Tuning a minibinder against an OsmC family protein

The surface this binder covers, on an OsmC family protein from Campylobacterota, is made of helices and neighbouring loops that mix charged and hydrophobic side chains. The binder is a helical protein of 93 residues. Every structure and every shift in binding described here is a computed prediction, unconfirmed by measurement.

Target sequence: MTISLDYLGDNKFKAKTGEYAFLINANEITPVEYFAAGILGCTGIDIAAFAERDGYELRDYSVEGEIERRMEPPVKFESLHIIYRFSGRFDPVRARRYVLSSLESYCTTVNSIRDSVKISYSIIYNGETIVEKEEILSGCDTERPHLEDGFDGVCCRS

Starting binder: SKEELELLKRKFDYFFIFYNQVLLYQPGNEKLLKEIRRKAKILFKEFYKFVKKNGIETKKELGNVTLEDFMKMSFKEMDDFMVKMMSILVKAQ

Folding the sequences together gives this model.
């Protein structure tokens, strides 16, 4: 995968990826905001893909991120709280499963930052909070339990 | 015990993560499909050991499925059955 940015002046880049191009105008949406949206979009698409694979429809689906930044150098995200909201006609166990599958295994952006950013999540399913601000299983501060029989997780922290 | 319940629920979490990863992104990988079956077999045995030990009724929700019956299920049937097992564990808390 190759992504290129050509500077146009005035805090603007023309970004190009494969056959597509888009404008980054940092006077309107900063690169940090694009980064945050990329994280939320990456995990958000996973949940939709898992539901579609299983033949389920997600309704009123949104993903929101609450970010705390360290303002002293080196400036970085200190924590990210991801809030998933959706409705569907399946067991809440499945709703939670889709989110964990993204956050613990497949989301490239989460995998890229989990060692440095404290990531937590909430799930509001059919208008009810079924998970309230839980840390991901493979977080940077999380000591993973030693599980037998190959159940040691799918996330490679070290 | 509460510790045993939480450990078993965590194993189900890791199984469902693995299942979703394989079937969405590597559905043609026969080695990984066999690994799904192996993990599911272990969870079936551990689930029934746990519910028997703790006097948890399962017949109403799960019927009288044997290990042999479970292992012959399609992946979709197996997944649906395992969601029911996990739902029972969540309610046992």

The binder's helix 1 lies across the target's F50, R53, R97 and L100. Its helix 2 meets the target loop around F151, and its helix 4 sits by target V93 and R94. Each mutant is made from, and compared with, the current lead, initially the starting binder.

Is the L43V + E46K + D79R mutant predicted to bind better than the current lead?

Result: No, it is predicted to be a far poorer binder. It has no reliable modelled position, so its contacts are unknown. Binder D79 in helix 4 forms salt bridges with target R94 and R97, which plausibly repel an arginine, but the helix 2 changes may also contribute.

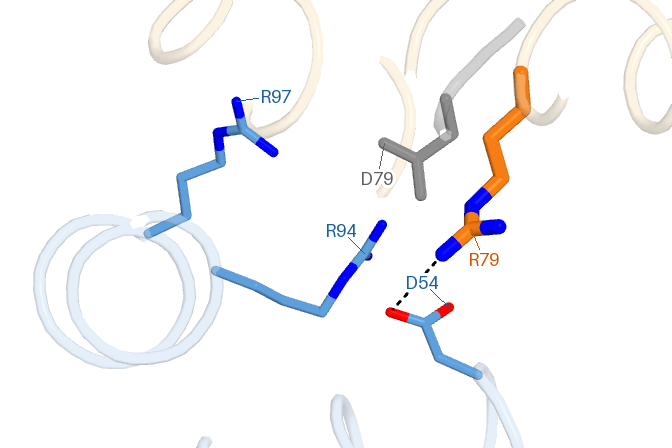
D79R near target D54, R94 and R97, with the old side chain gray, the new one orange and target residues blue. In every panel, a dashed line is a polar contact in that particular model; a bond that most other predictions lack is treated as absent in the text.

True or false: with Y25R + R38K + D79A, predicted binding falls below the current lead's.

Result: True, it is expected to bind less well. The replaced side chains touch target Y106, the D149 backbone, and R94 and R97, respectively. This mutant cannot be placed with confidence either, leaving the cause open.

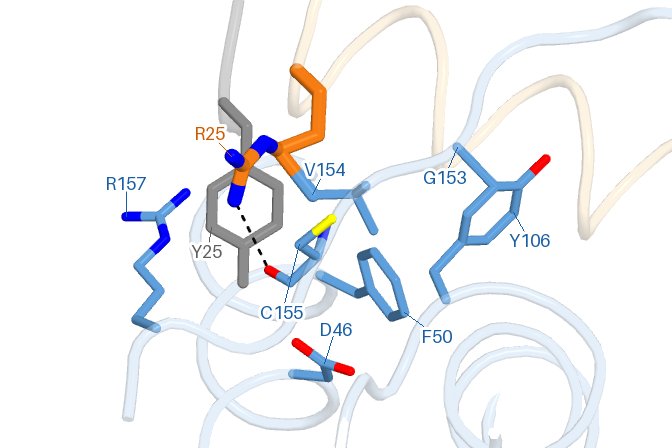
Y25R near target D46, F50 and Y106.

Is modelled binding impaired by N20D + Q26E?

Result: Not at all; it is predicted to be greatly enhanced, and this mutant becomes the current lead. In helix 1, binder N20 hydrogen-bonds to target R53 and R97. Aspartate, similar in size but negative, forms salt bridges with both and keeps the hydrogen bond to target S101. It probably matters more than the binder's loop residue E26, which only grazes the target, though neither change is tested alone.

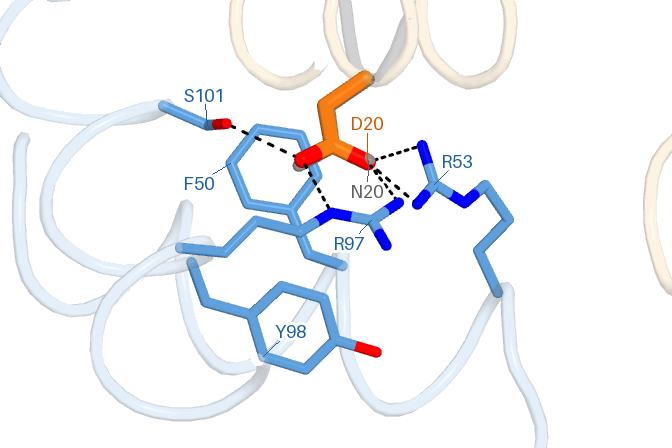
N20D among target F50, R53, R97 and S101.

Does Y14H + F16L + K76F make for a weaker predicted binder?

Result: Yes, a much weaker one in the prediction. In helix 1, histidine loses binder Y14's packing against target L137, D152 and G153, which may be the cost. Binder L16 still rests on target R97, while F76 in helix 4 finds no lasting partner.

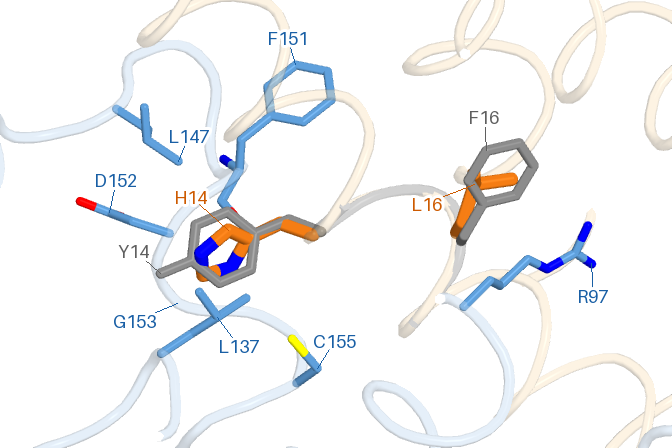
Y14H and F16L near target R97, L137, L147 and F151.

Would you expect D20E + Q21M + L23E to improve on the current lead?

Result: No, computed binding is far poorer. Binder E20 keeps the salt bridges but loses packing against target F50 and the hydrogen bond to S101, suggesting that length matters as well as charge. Further along helix 1, M21 loosens its contact with target S105 and Y106, and E23 leaves target R53.

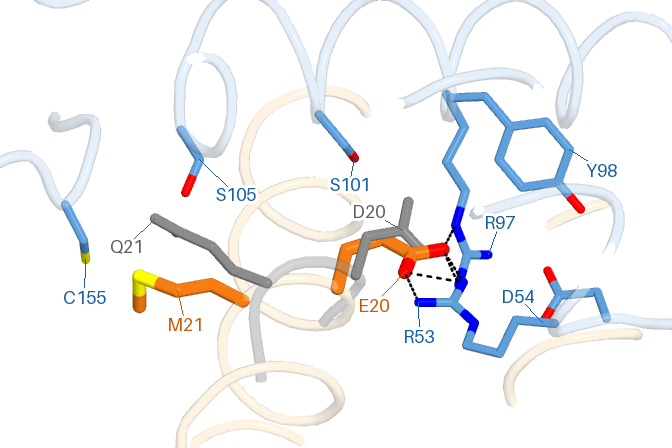
D20E and Q21M near target R53, R97, S101 and S105.

True or false: I17T + D79Y lowers predicted binding.

Result: True, the mutant is modelled to bind less well. Binder I17 in helix 1 lies against target L100 and E104, whereas the smaller, polar threonine only brushes the surface. Binder Y79 trades salt bridges for a hydrogen bond to target R97, and the whole binder shifts. Either change could be responsible.

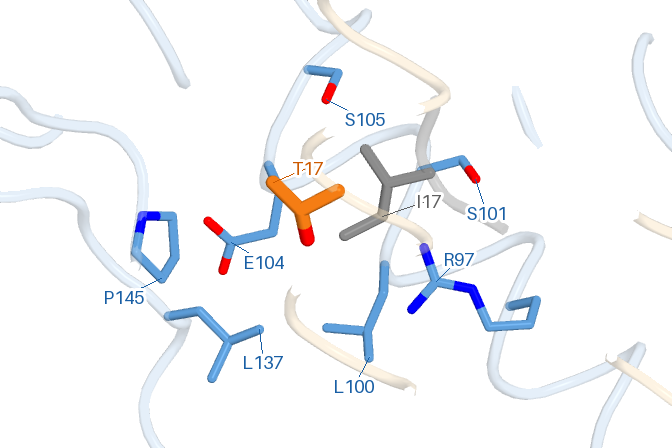
I17T near target L100, E104 and S105.

Does I42L + E46D impair binding in the model?

Result: No, predicted binding is preserved, and the current lead stays. Neither of these positions in the binder's helix 2 holds a steady contact before or after, which probably explains the tolerance.

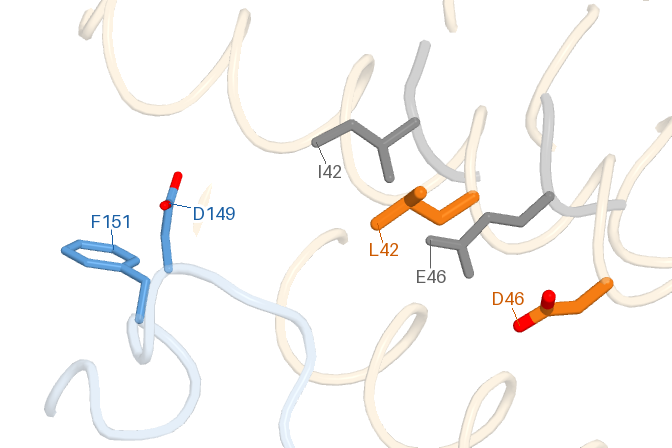
I42L and E46D near target D149 and F151.

Might R10I + F16Y + L32I weaken predicted binding?

Result: Yes, it is computed to be weaker. In helix 1, isoleucine gives up binder R10's contact with target L137, while Y16 still leans on target R97. Binder position 32 in helix 2 stays off the interface. The contacts single out no clear cause.

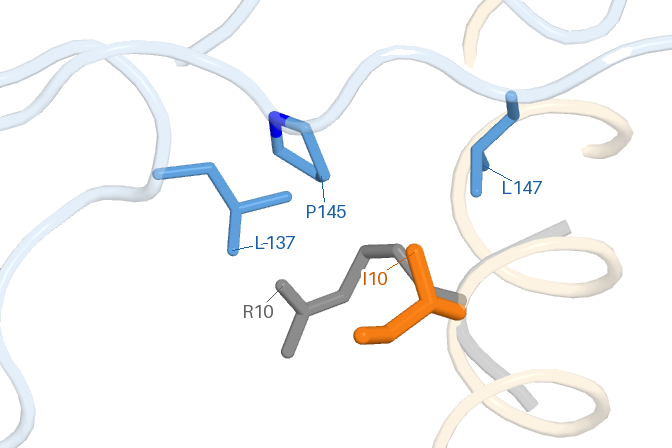
R10I near target L137, P145 and L147.

Is the R38Y + I42F + D79Q version a better predicted binder?

Result: No, it is predicted to be poorer. In helix 2, binder F42 gains packing against target D149 and F151, and Y38 only skims that loop. Binder Q79 reduces the salt bridges with target R94 and R97 to hydrogen bonds. Added packing evidently does not guarantee a gain.

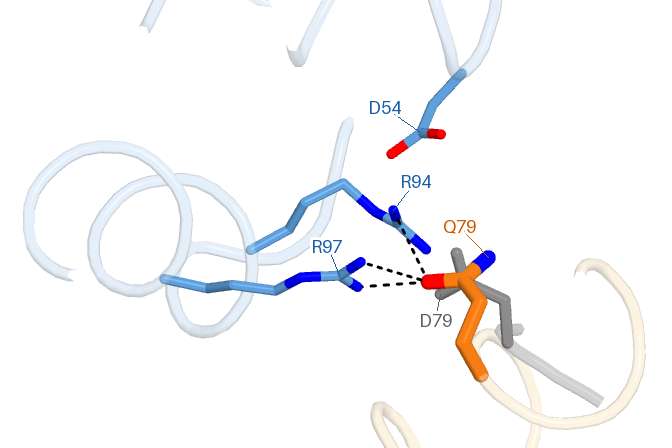
D79Q near target D54, R94 and R97.

True or false: with I17L + L23E + D79S, modelled binding no longer keeps up with the current lead's.

Result: True, it is predicted to bind much less well. Leucine branches differently from binder I17 and loses target L100. Binder E23 hardly reaches target R53, S79 keeps just a hydrogen bond to target R97, and D20 slips off target F50. A poorer seating of helix 1 is a plausible reason.

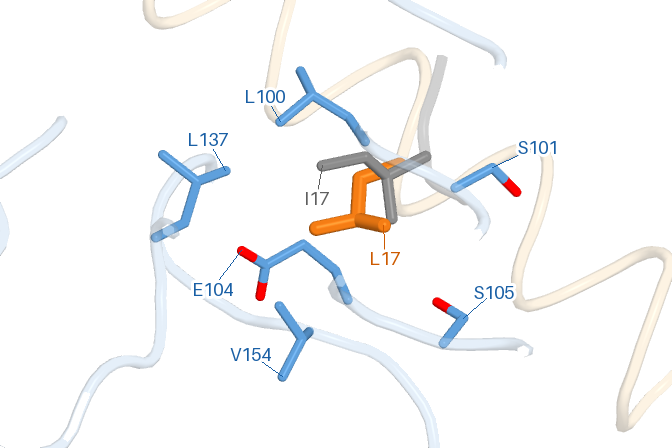
I17L near target L100, S101 and E104.

Is computed binding impaired by L7M + R10I?

Result: No, it is predicted to hold steady, and the changes are not kept. Binder I10 again loses target L137, but M7, earlier in helix 1, settles against target P145 and L147 and may compensate.

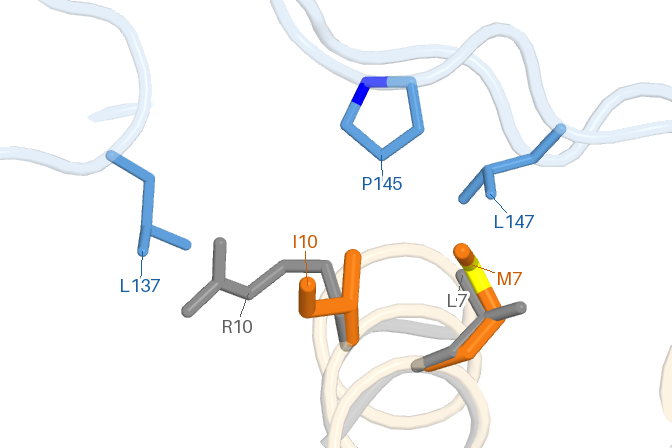
L7M and R10I near target L137, P145 and L147.

Does Y14R + D69E + S87R give a weaker binder in the prediction?

Result: Not weaker, just about equivalent as modelled, so the current lead stands. Binder R14 exchanges tyrosine's broad loop contacts for target P145. In helix 4, R87 gains a salt bridge to target D91, possibly offsetting a loss. Binder E69 in helix 3 has no stable contact.

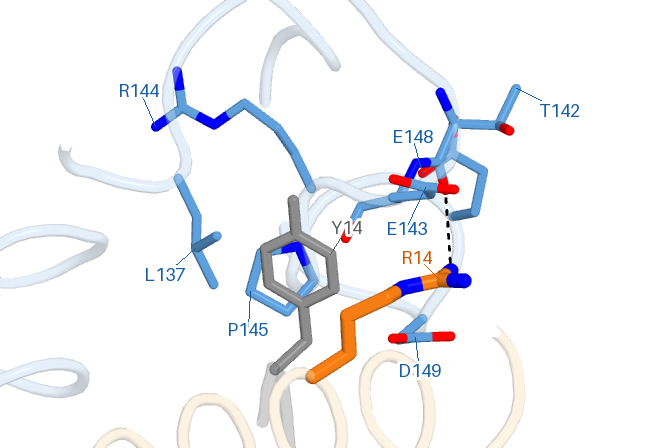
Y14R near target L137, R144 and P145.

Is Q21K + E26A + D79S expected to bind better than the current lead?

Result: Yes, it is the better predicted binder and becomes the current lead, with D20 carried along. Binder K21 forms a salt bridge with target D46 while staying against Y106, and binder L24 now meets D46 too. Binder A26 makes no lasting contact, and S79 swaps its salt bridges for a hydrogen bond to target R97 but removes a negative charge near target D54. Since D79S also appears in a much poorer mutant, the lysine is the likelier source of the gain, though it is not isolated.

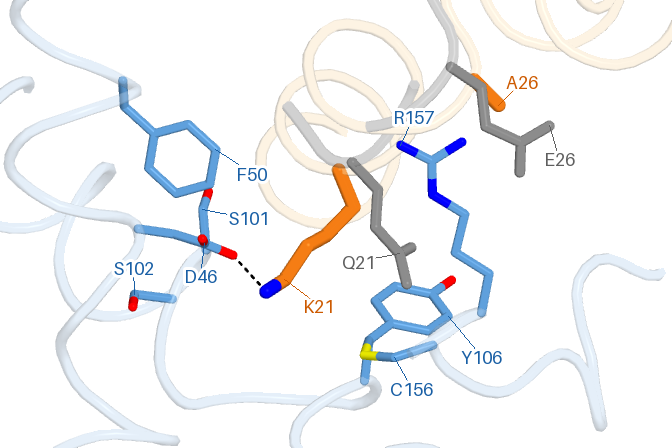
Q21K and E26A near target D46, Y106 and R157.

True or false: R10Q + Y14F + I17A reduces expected binding.

Result: True, it is predicted to bind less well. Binder Q10 and F14 no longer sit firmly on target L137 and P145, and little A17 reaches target S101 but not L100, E104 or Y106. Thinner packing along helix 1 is the probable cost.

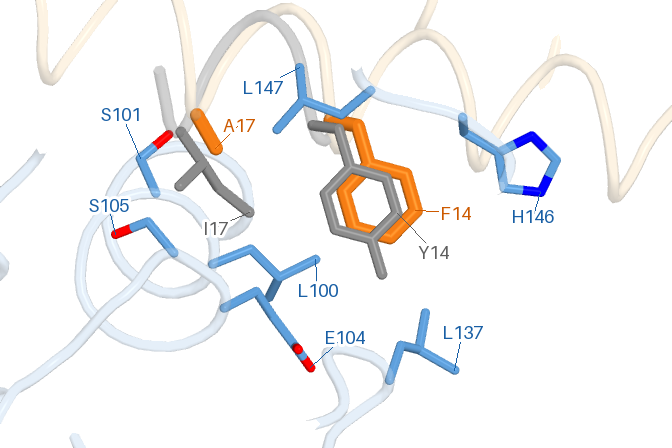
Y14F and I17A near target L100, S101, L137 and H146.

Does D13M + Y14M impair modelled binding?

Result: Yes, it is predicted to be severely impaired. In helix 1, methionine lies against target R96 but cannot replace binder D13's salt bridge to it. Binder M14 moves from target L137 and P145 to L147, and K21 loses its bridge to target D46. Any of these losses may contribute.

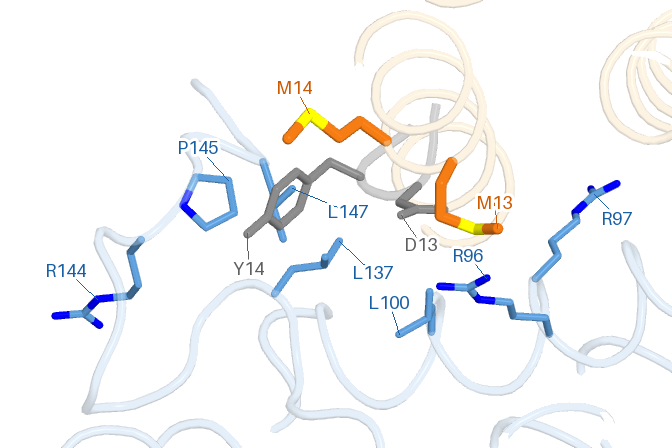
Y14M and D13M near target R96, L100, L137 and L147.

Would Y14D + K21Y make the predicted binding weaker?

Result: Yes, far weaker by the computation. Binder D14 leaves target L137 and P145, nonpolar partners ill suited to a short acid. Binder Y21 still touches target Y106 but lacks the charge to pair with target D46.

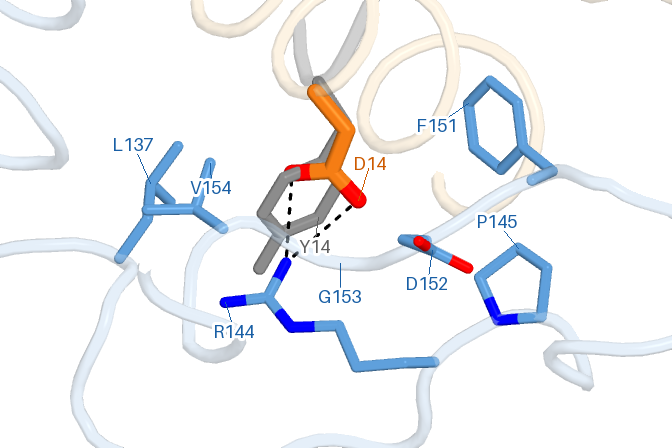
Y14D near target L137, P145 and F151.

Is the L23E + S87A mutant predicted to outdo the current lead?

Result: No, it is modelled as a poorer binder. Binder E23 gains a salt bridge with target R53, and position 87 remains marginal. Elsewhere, binder L7 and R10 lose target P145, and F16 loses a backbone hydrogen bond with target S101, so the new pairing may come at the expense of helix 1's fit.

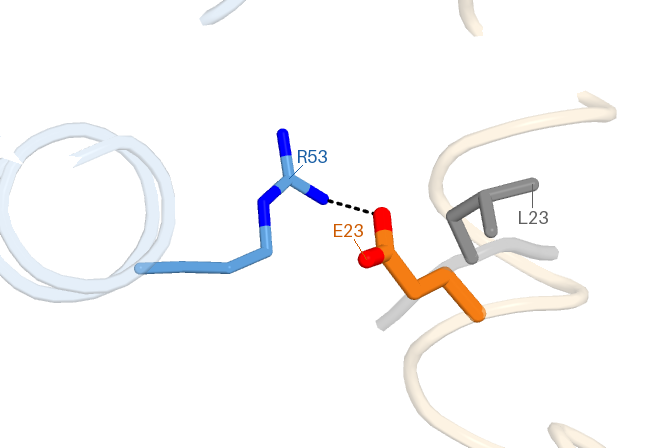
L23E beside target R53.

The best design overall carries N20D + Q21K + Q26A + D79S relative to the start. It is predicted to bind far better than the starting binder, with a confidently modelled interface.

Final binder: SKEELELLKRKFDYFFIFYDKVLLYAPGNEKLLKEIRRKAKILFKEFYKFVKKNGIETKKELGNVTLEDFMKMSFKEMSDFMVKMMSILVKAQ

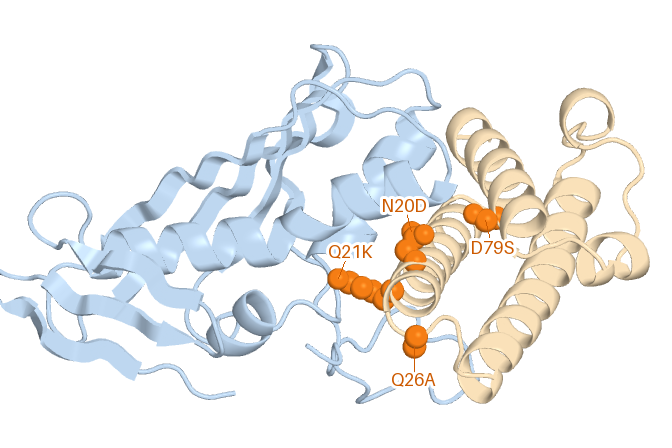
The final complex, with the target pale blue, the binder pale orange and the side chains that differ from the start as orange spheres.

The predictions favor an interface carried by the binder's helix 1, with charges matched to their neighbours: a short acid at 20 between target R53 and R97, lysine at 21 for target D46, and aspartate at 13 for target R96. They also favor isoleucine at 17 against target L100, leucine at 23 along target R53, and tyrosine at 14 by target L137 and P145, although arginine at 14 is tolerated in one combination. Helix 4 adds support, with binder D80 pairing with target R94, binder V83 and M86 covering target V93, and serine or aspartate at 79 facing target R97.

Because the changes come in groups, preferences at single positions remain inferences. On that footing, the predictions disfavor lengthening the binder's acid at 20, shrinking or reshaping I17, removing the charge at 13 or 21, and placing an acid at 14 or 23 or an arginine at 79.